# Substitutions in a minibinder against a DUF1439 domain-containing protein

Our target is a DUF1439 domain-containing protein from Bacterioplanoides.

Target sequence: MNTLPTSRPVLQQLLLITLLAVSNLSWGFSYTLEITGQQIQQKVDTLMPLQKKKLFFTVTLSNARVELTEGQQPISLFSEITLEAPNNIRATGRATISGNLSYNAQQGAFYLHNPVIRQLEIDQLDPGLLPTVKQLAQNAASQTLAKRPVYQLDDQDLKQKLAKTMLKSIRVENQLIKAELSAF

Starting binder: DDDDFEDEEDEDETSEERKKRLLKAALRLISQYRYAMRRNGGKLSKEKRRRFARKFRKIFEALDDDD

Here is the predicted structure of the unmutated complex.
């Protein structure tokens, strides 16, 4: 949290050089593992579609695109949504799901935690149905994303295997997930 | 210079055997640190913490060597 700002190019370059020198004098160990949005995207693709049925309604989320941004909810999924309802009613639209990244050390796995439907637009849908569709979409996302990781550390990569025991923090920076490994 | 870790480069050791040995050493070092922390009420001197970090960094850098 109290890291030096690296938003300025010249300052960032000088900080990197200084960090290397300080690292030789540092009493601790620190290493940053970088996880790309494409790696998250590949895993999210295997989780699609997300579906919830309740009574006569079926909501399906599909084709989610992952976006990594800095902030409180750094992981966003931009998804297609389909509603199927009685009397051959079928509507489509778009949904945005946002959440935080969490880590399970025993599994070496990263999850999209507390996913929330932030935006929901469905073409030609009766506005009175929107709250119901939003609730079903929320349940569809939560049911799967709470139980299925969006990234798994590779036990065949020795540094990632060490990361399972050393992970200190996770943040999104420069469209990357930065997992800080720290010890001592 | 050194120590319990000090890398014994065995000419018969394969790259995979070396990587497994280094991984085991790194994990053991973390376990030793955690045990020492627990025995000392969660506090170790800055110098002891620095010794653990230094040994671990040597192991970690040895893992970065391309085979």
């Amino acid at each position: 949290m109290n890291t030096l700002p690296t938003s300025r190019p010249v300052l960032q370059q000088l900080l990197l050089i200084t960090l290397l020198a300080v690292s030789n004098l540092s009493w601790g160990f620190s290493y940053t593992l970088e996880i790309t949005g494409q790696q998250i995207q590949q895993k999210v693709d295997t989780l699609m579609p997300l579906q919830k049925k309740k009574l006569f309604f079926t909501v399906t989320l599909s084709n989610a695109r992952v976006e990594l941004t800095e902030g409180q909810q750094p992981i966003s999924l931009f998804s297609e949504i389909t509603l199927e309802a009685p009397n051959n009613i079928r509507a489509t639209g778009r949904a945005t799901i946002s959440g935080n990244l969490s880590y399970n050390a025993q599994q070496g796995a990263f999850y999209l935690h507390n996913p929330v439907i932030r935006q929901l637009e469905i073409d030609q849908l009766d506005p009175g149905l929107l709250p119901t569709v939003k609730q079903l979409a929320q349940n569809a996302a939560s049911q799967t994303l709470a139980k299925r990781p969006v990234y798994q550390l590779d036990d065949q990569d020795l540094k990632q295997k060490l990361a399972k025991t050393m992970l200190k923090s996770i943040r999104v920076e420069n469209q990357l997930i930065k997992a800080e490994l720290s010890a001592f | 210079d050194d120590d319990d870790f000090e890398d014994e480069e065995d000419e018969d050791e394969t790259s995979e055997e070396r990587k497994k040995r280094l991984l085991k050493a790194a994990l053991r070092l973390i376990s030793q640190y955690r045990y020492a922390m627990r025995r000392n009420g969660g506090k170790l001197s800055k110098e002891k913490r620095r010794r653990f970090a230094r040994k671990f960094r040597k192991i970690f850098e040895a893992l970065d060597d391309d085979d």

Every structure and binding effect we discuss is computed, not measured.

## Trial 1: p.Glu11Pro, p.Leu27Met, p.Tyr33Phe, p.Phe56Met

Introduced into the binder, these four substitutions compromise predicted affinity. Position 11 lies in a loop, 27 and 33 in the first helix, and 56 in the second. Neither design docks convincingly, so contacts cannot tell us why. The starting binder remains our template, the design each trial builds on and is compared with.

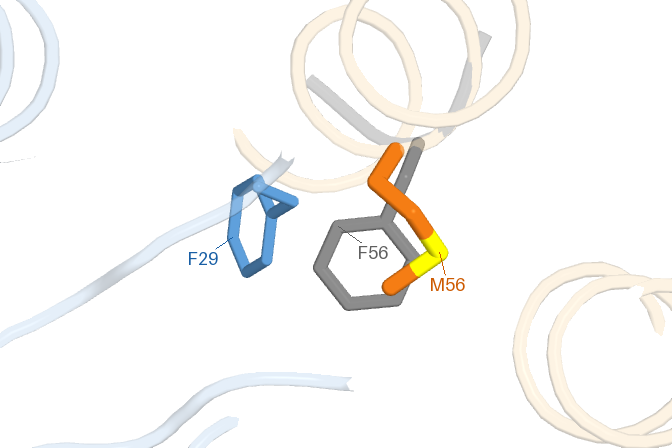
Binder p.Phe56Met near target Phe29, with the old binder overlaid on the new pose, the old side chain gray, the new one orange and target residues blue. Each close-up shows one of several predicted models, with close polar atoms joined by dashes; only those that persist from model to model count as bonds in the text.

## Trial 2: p.Ile30Leu, p.Tyr33Ile

For the p.Ile30Leu, p.Tyr33Ile variant, predicted affinity relative to the template falls. In the first helix, we move a side-chain branch and trade an aromatic ring for an aliphatic group. Without a reliable pose, the loss goes unexplained.

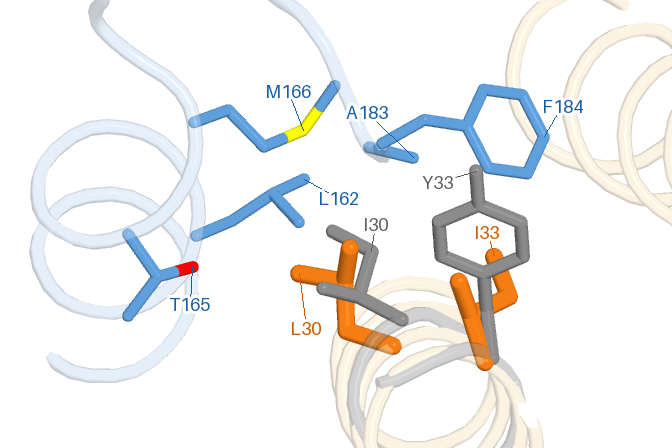
Binder p.Ile30Leu and p.Tyr33Ile near target Leu162, Thr165, Met166 and Phe184, with the old binder overlaid.

## Trial 3: p.Ala53Phe, p.Arg57Leu, p.Leu63Ile

This variant behaves as a compromised binder in the prediction. The second helix becomes more hydrophobic, yet its placement on the target stays uncertain. We keep the template.

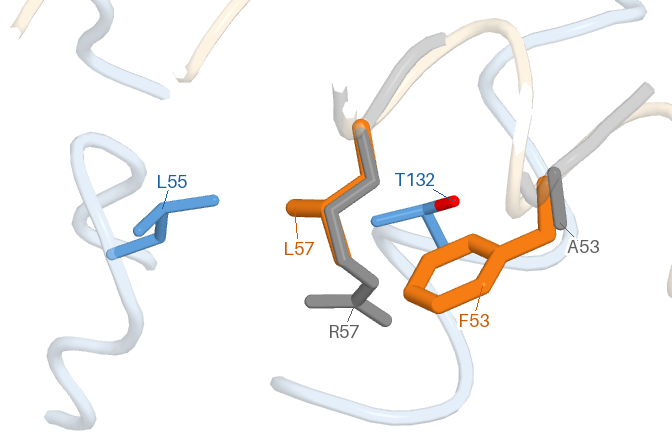
Binder p.Ala53Phe and p.Arg57Leu near target Leu55 and Thr132, with the old binder overlaid.

## Trial 4: p.Tyr33Phe

Introduced alone, p.Tyr33Phe roughly conserves predicted affinity. Removing this hydroxyl from the first helix produces no dependable pose, and the template stands.

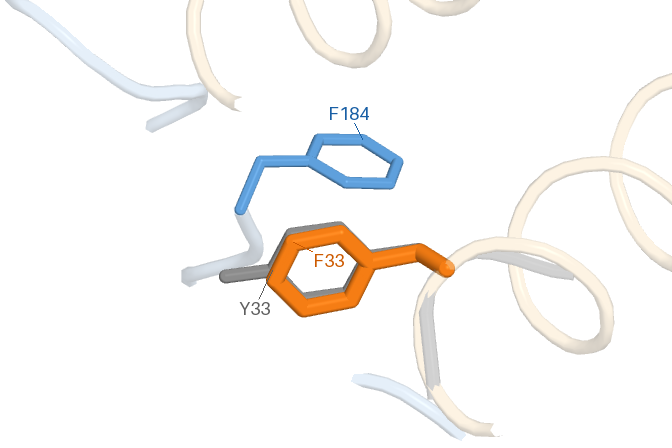
Binder p.Tyr33Phe near target Phe184.

## Trial 5: p.Leu23Val, p.Ala53Leu, p.Phe60Gln, p.Asp64Asn

For this variant, computed affinity falls. Position 23 shrinks in the first helix, while the second gains bulk at 53 and loses a ring and a charge. Again we have no trustworthy contacts to interpret, and carry nothing forward.

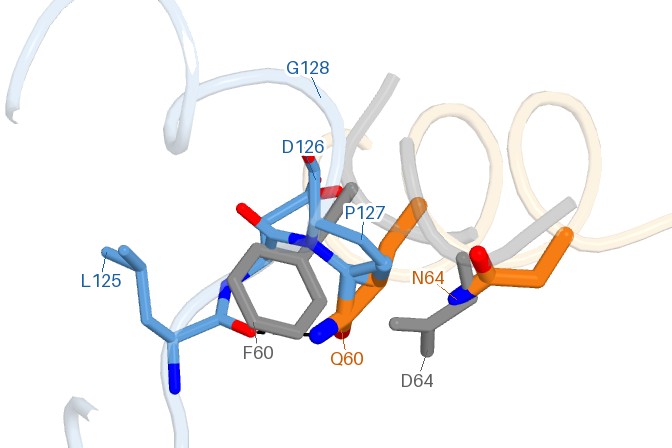
Binder p.Phe60Gln and p.Asp64Asn near target Leu125, Asp126, Pro127 and Gly128, with the old binder overlaid.

## Trial 6: p.Asp2Glu, p.Leu23Tyr, p.Phe56Met

This variant behaves as an improved binder in the model and becomes the template. Now we have a credible pose. Binder Tyr23, in the first helix, lies against target Leu158, Lys161 and Leu162, where a ring can cover both leucines and the hydrocarbon stem of lysine. Flexible Met56, in the second, meets target Phe29 and Phe184. Glu2, in a loop, makes no lasting contact.

Met56 also appeared in trial 1 without settling the pose, which makes Tyr23 a tempting explanation, but neither is tested alone.

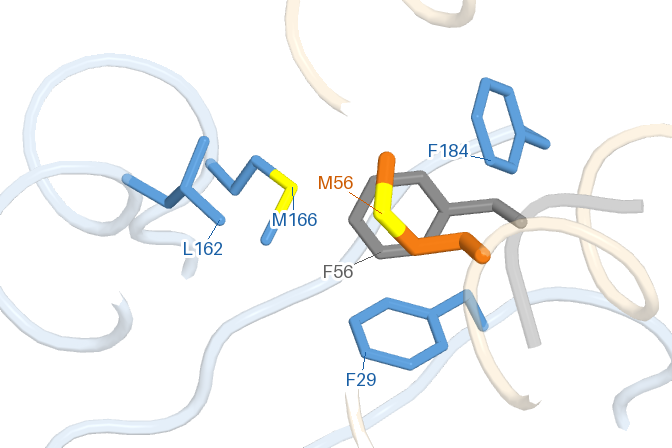
Binder p.Phe56Met near target Phe29, Leu162, Met166 and Phe184.

## Trial 7: p.Lys46Pro, p.Arg50Ala

Introduced together, p.Lys46Pro and p.Arg50Ala leave predicted affinity about the same. In the binder's second helix, Pro46 reaches target Trp27, which Lys46 did not steadily touch. Ala50 keeps the contact Arg50 had with that ring. A gain and a loss may cancel, or both may be neutral. We adopt neither.

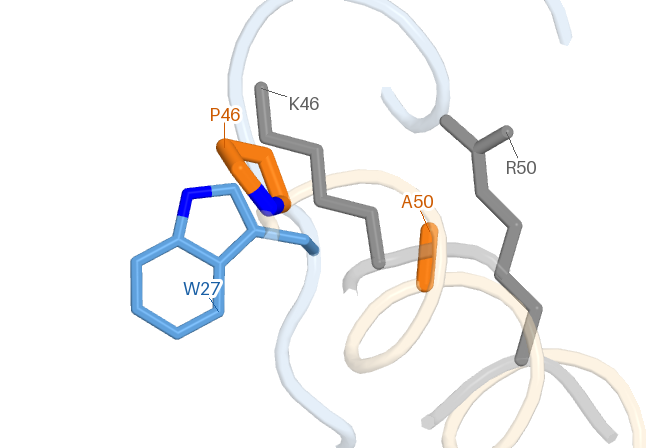
Binder p.Lys46Pro and p.Arg50Ala beside target Trp27.

## Trial 8: p.Arg34Asn

For the p.Arg34Asn variant, predicted affinity rises, and we have a new template. Binder Arg34, in the first helix, only grazed target Thr165, and Asn34 has no steady partner. Elsewhere, binder Arg49 gains contact with target Trp27. The benefit may therefore be indirect, perhaps from shedding a long, charged side chain at the rim.

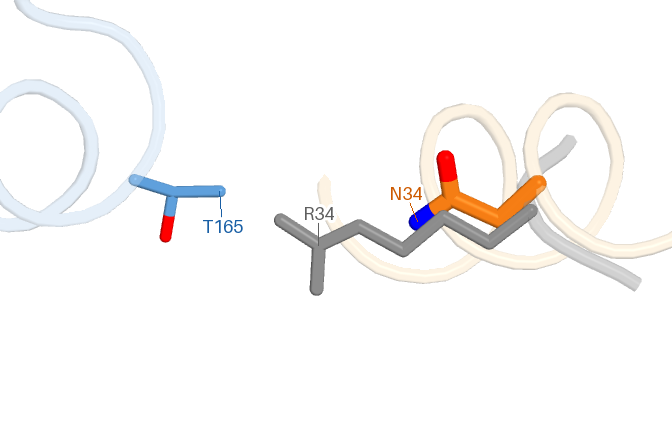
Binder p.Arg34Asn near target Thr165.

## Trial 9: p.Ala26Leu, p.Ile30Met, p.Phe52Arg, p.Ala53Met

This variant behaves as a severely compromised binder in the prediction, and loses its defined pose. In the template we retain, binder Ala26 touches target Leu162, Ile30 touches Thr165 and Met166, Phe52 touches Phe184, and Ala53 touches Gly28 and Phe29. Enlarging both alanines plausibly crowds the interface, and arginine brings charge to an aromatic contact, but we cannot apportion the blame.

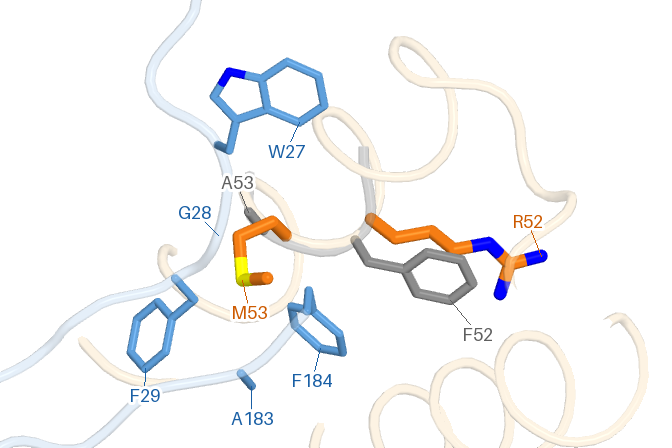
Binder p.Ala53Met and p.Phe52Arg near target Trp27, Gly28, Phe29 and Phe184, with the variant overlaid on the earlier pose.

## Trial 10: p.Lys46Pro, p.Leu63Ile

Introduced into the binder, p.Lys46Pro and p.Leu63Ile improve predicted affinity, so both join the template. Pro46 rests against target Trp27, which lysine merely brushed; proline's ring suits a flat aromatic face. Ile63, further along the second helix, keeps leucine's contacts with target Leu158 and Lys159, and binder Leu22 now also reaches Leu158. Either substitution could be responsible.

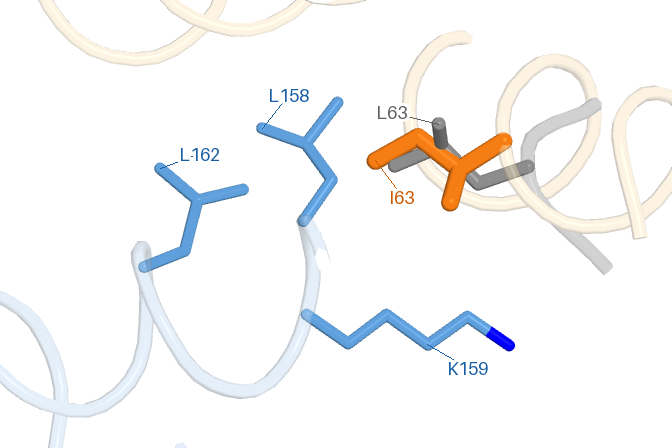
Binder p.Leu63Ile near target Leu158, Lys159 and Leu162.

## Trial 11: p.Met56Tyr, p.Arg57Leu, p.Phe60Trp

For this second-helix variant, computed affinity falls, and the template stays. Binder Tyr56 keeps methionine's partners, but Leu57 loses arginine's hydrogen bond to the target's Ser30 backbone. Phe60 nestled among target Phe29, Tyr31, Lys159, Leu162, Met166 and Leu181. Trp60 gives up the last two, though it gains a backbone hydrogen bond with Lys159.

Binder Leu22, Leu29 and Ile30 also lose contacts, suggesting that the larger rings push the first helix away.

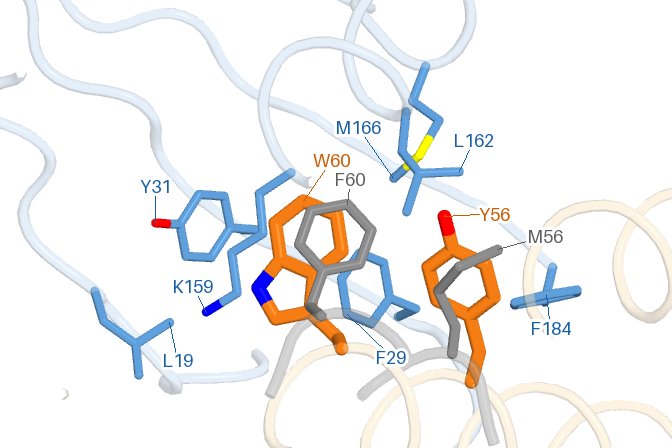
Binder p.Phe60Trp and p.Met56Tyr near target Phe29, Tyr31, Lys159, Leu162, Met166 and Phe184.

## Trial 12: p.Glu8Asp, p.Phe52Tyr, p.Asp67Gln

In the model, this variant behaves as a binder about equivalent to the template, which we keep. Binder Tyr52 lies against target Phe184 just as phenylalanine did, so the hydroxyl seems tolerated. Loop positions 8 and 67 have no steady partner before or after.

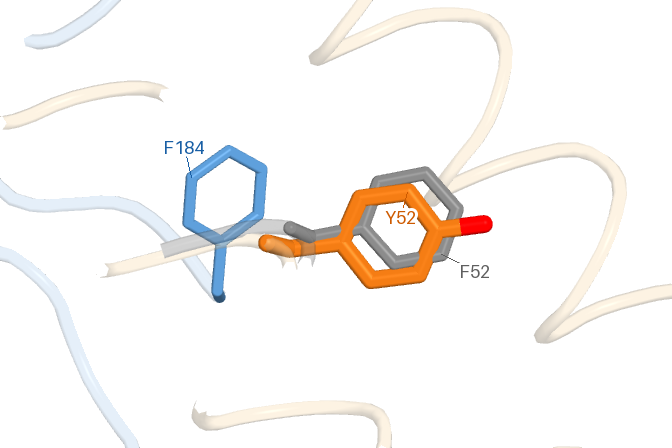
Binder p.Phe52Tyr beside target Phe184.

## Trial 13: p.Lys20Glu, p.Phe52Tyr, p.Asp67Gln

Introduced together, these substitutions improve predicted affinity and enter the template. Binder Tyr52 still meets target Phe184, and Gln67 stays free. Both were in the level trial 12, which points us toward Glu20 in the first helix. Unlike lysine, it lightly touches target Lys161. Reversing the charge could turn repulsion into attraction, although no salt bridge appears.

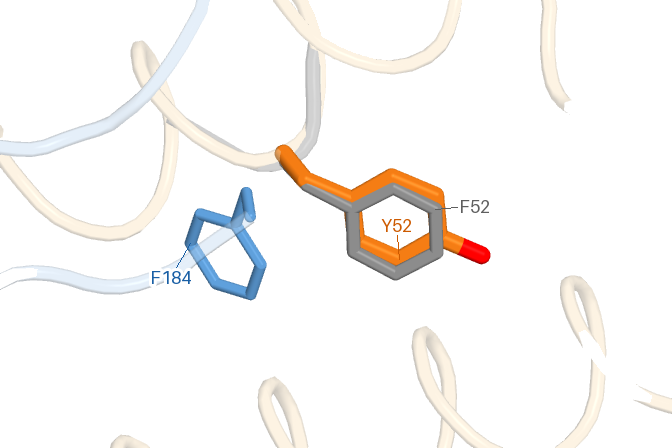
Binder p.Phe52Tyr next to target Phe184.

## Trial 14: p.Glu16Met, p.Met56His, p.Arg57Lys

For this variant, predicted affinity falls sharply, and we discard it. Binder position 16 stays off the target, Lys57 keeps arginine's contact with target Phe29, and His56 adds target Ala183 to methionine's partners. But the pose shifts. Despite some new contacts, binder Leu27 leaves target Thr165, Ile30 leaves Met166, and Arg49 loses its hydrogen bond to the Phe184 backbone. A polar ring may fit this hydrophobic patch poorly, though His56 is not tested alone.

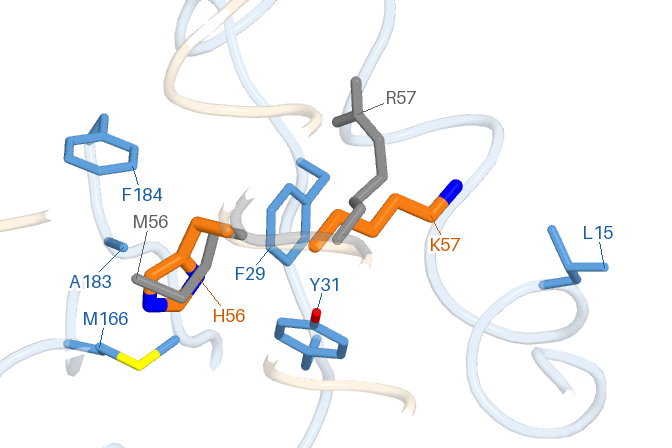
Binder p.Met56His and p.Arg57Lys near target Phe29, Tyr31, Met166, Ala183 and Phe184, with the old binder overlaid.

## Trial 15: p.Ala53His

Variant p.Ala53His behaves as a greatly compromised binder in the prediction, so alanine stays. Its methyl group sat against target Gly28 and Phe29. Histidine keeps Gly28, reaches Phe184 and hydrogen-bonds to the Trp27 backbone, but loses Phe29, while binder Pro46 and Arg50 both leave Trp27. We can infer that space is tight here: every variant enlarging position 53 has fared worse.

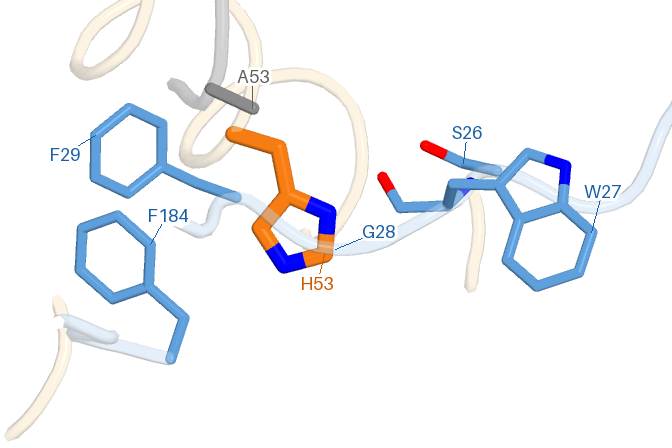
Binder p.Ala53His near target Ser26, Trp27, Gly28, Phe29 and Phe184.

## Trial 16: p.Glu9Val, p.Lys19Tyr, p.Tyr33Phe, p.Lys55Asn

Introduced into the binder, these substitutions improve predicted affinity and give us a new template. Binder Lys19, in the first helix, only skimmed target Gln156 and Leu158. Tyr19 leans on Leu158 and hydrogen-bonds to the Asp155 backbone, a good match for a ring tipped with a hydroxyl. Phe33 keeps tyrosine's contact with target Phe184, while positions 9 and 55 stay clear. Tyr19 is the likeliest contributor, but it is not isolated.

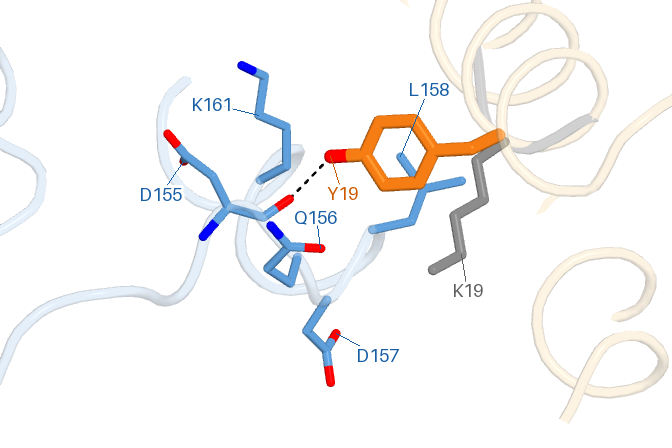
Binder p.Lys19Tyr near target Asp155, Gln156, Asp157, Leu158 and Lys161, with the old binder overlaid.

## Trial 17: p.Phe33Ile

For the p.Phe33Ile variant, predicted affinity falls, so Phe33 stays. Isoleucine still touches target Phe184 and adds Ala183, but its neighbors rearrange. Binder Leu44 and Arg49 now lie against Phe184, while Leu29 and Ile30 leave it, and Arg49 loses its backbone hydrogen bond there. An aromatic ring at 33 may hold this cluster in better register.

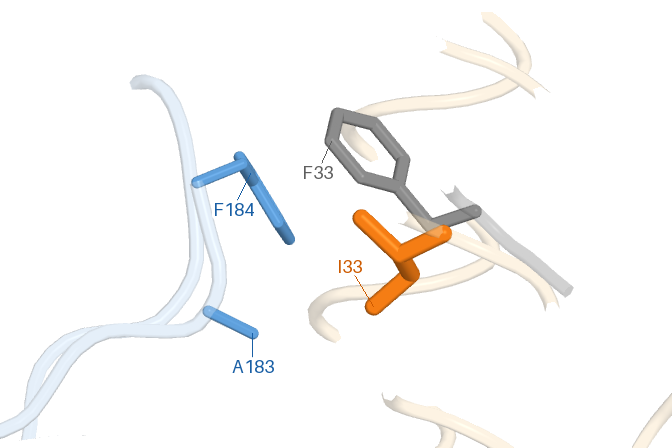
Binder p.Phe33Ile near target Ala183 and Phe184.

## What the predictions favor

The best design overall comes from trial 16, with a confidently modelled interface and far better predicted binding than the start.

Final binder: DEDDFEDEVDEDETSEERYERLYKAALRLISQFNYAMRRNGGKLSPEKRRRYARNMRKIFEAIDDDQ

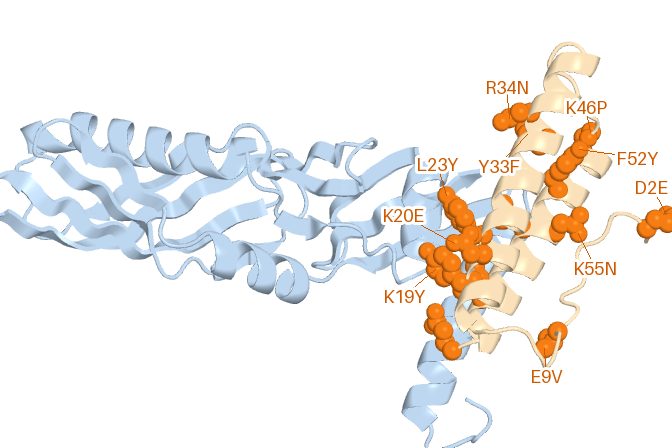
The whole final complex, with the target pale blue, the binder pale orange and side chains that differ from the start as orange spheres.

So what does this target want? The predictions favor a largely hydrophobic face spread across two helices. At its center, binder Phe60 and flexible Met56 meet target Phe29 and Met166. Binder Leu29, Ile30, Phe33 and Tyr52 gather around target Phe184, with aromatic rings favored at 33 and 52. Tyr19, Tyr23 and Ile63 cover target Leu158, while Pro46, Arg49 and Arg50 flank target Trp27.

Polar groups serve at the edges: binder Tyr19 and Arg49 hydrogen-bond to the target backbone, and Asp64 forms a salt bridge with target Lys159. Glutamate at 20 and asparagine at 34 also appear preferable to the original basic residues.

The predictions argue most clearly against histidine at 53 and isoleucine at 33. With less certainty, since those substitutions came in groups, they favor keeping Ala26 small and avoiding other bulky residues at 53, polar rings at 56, tryptophan at 60 and charge at 52. Above all, they disfavor a new local contact that costs the packing around it.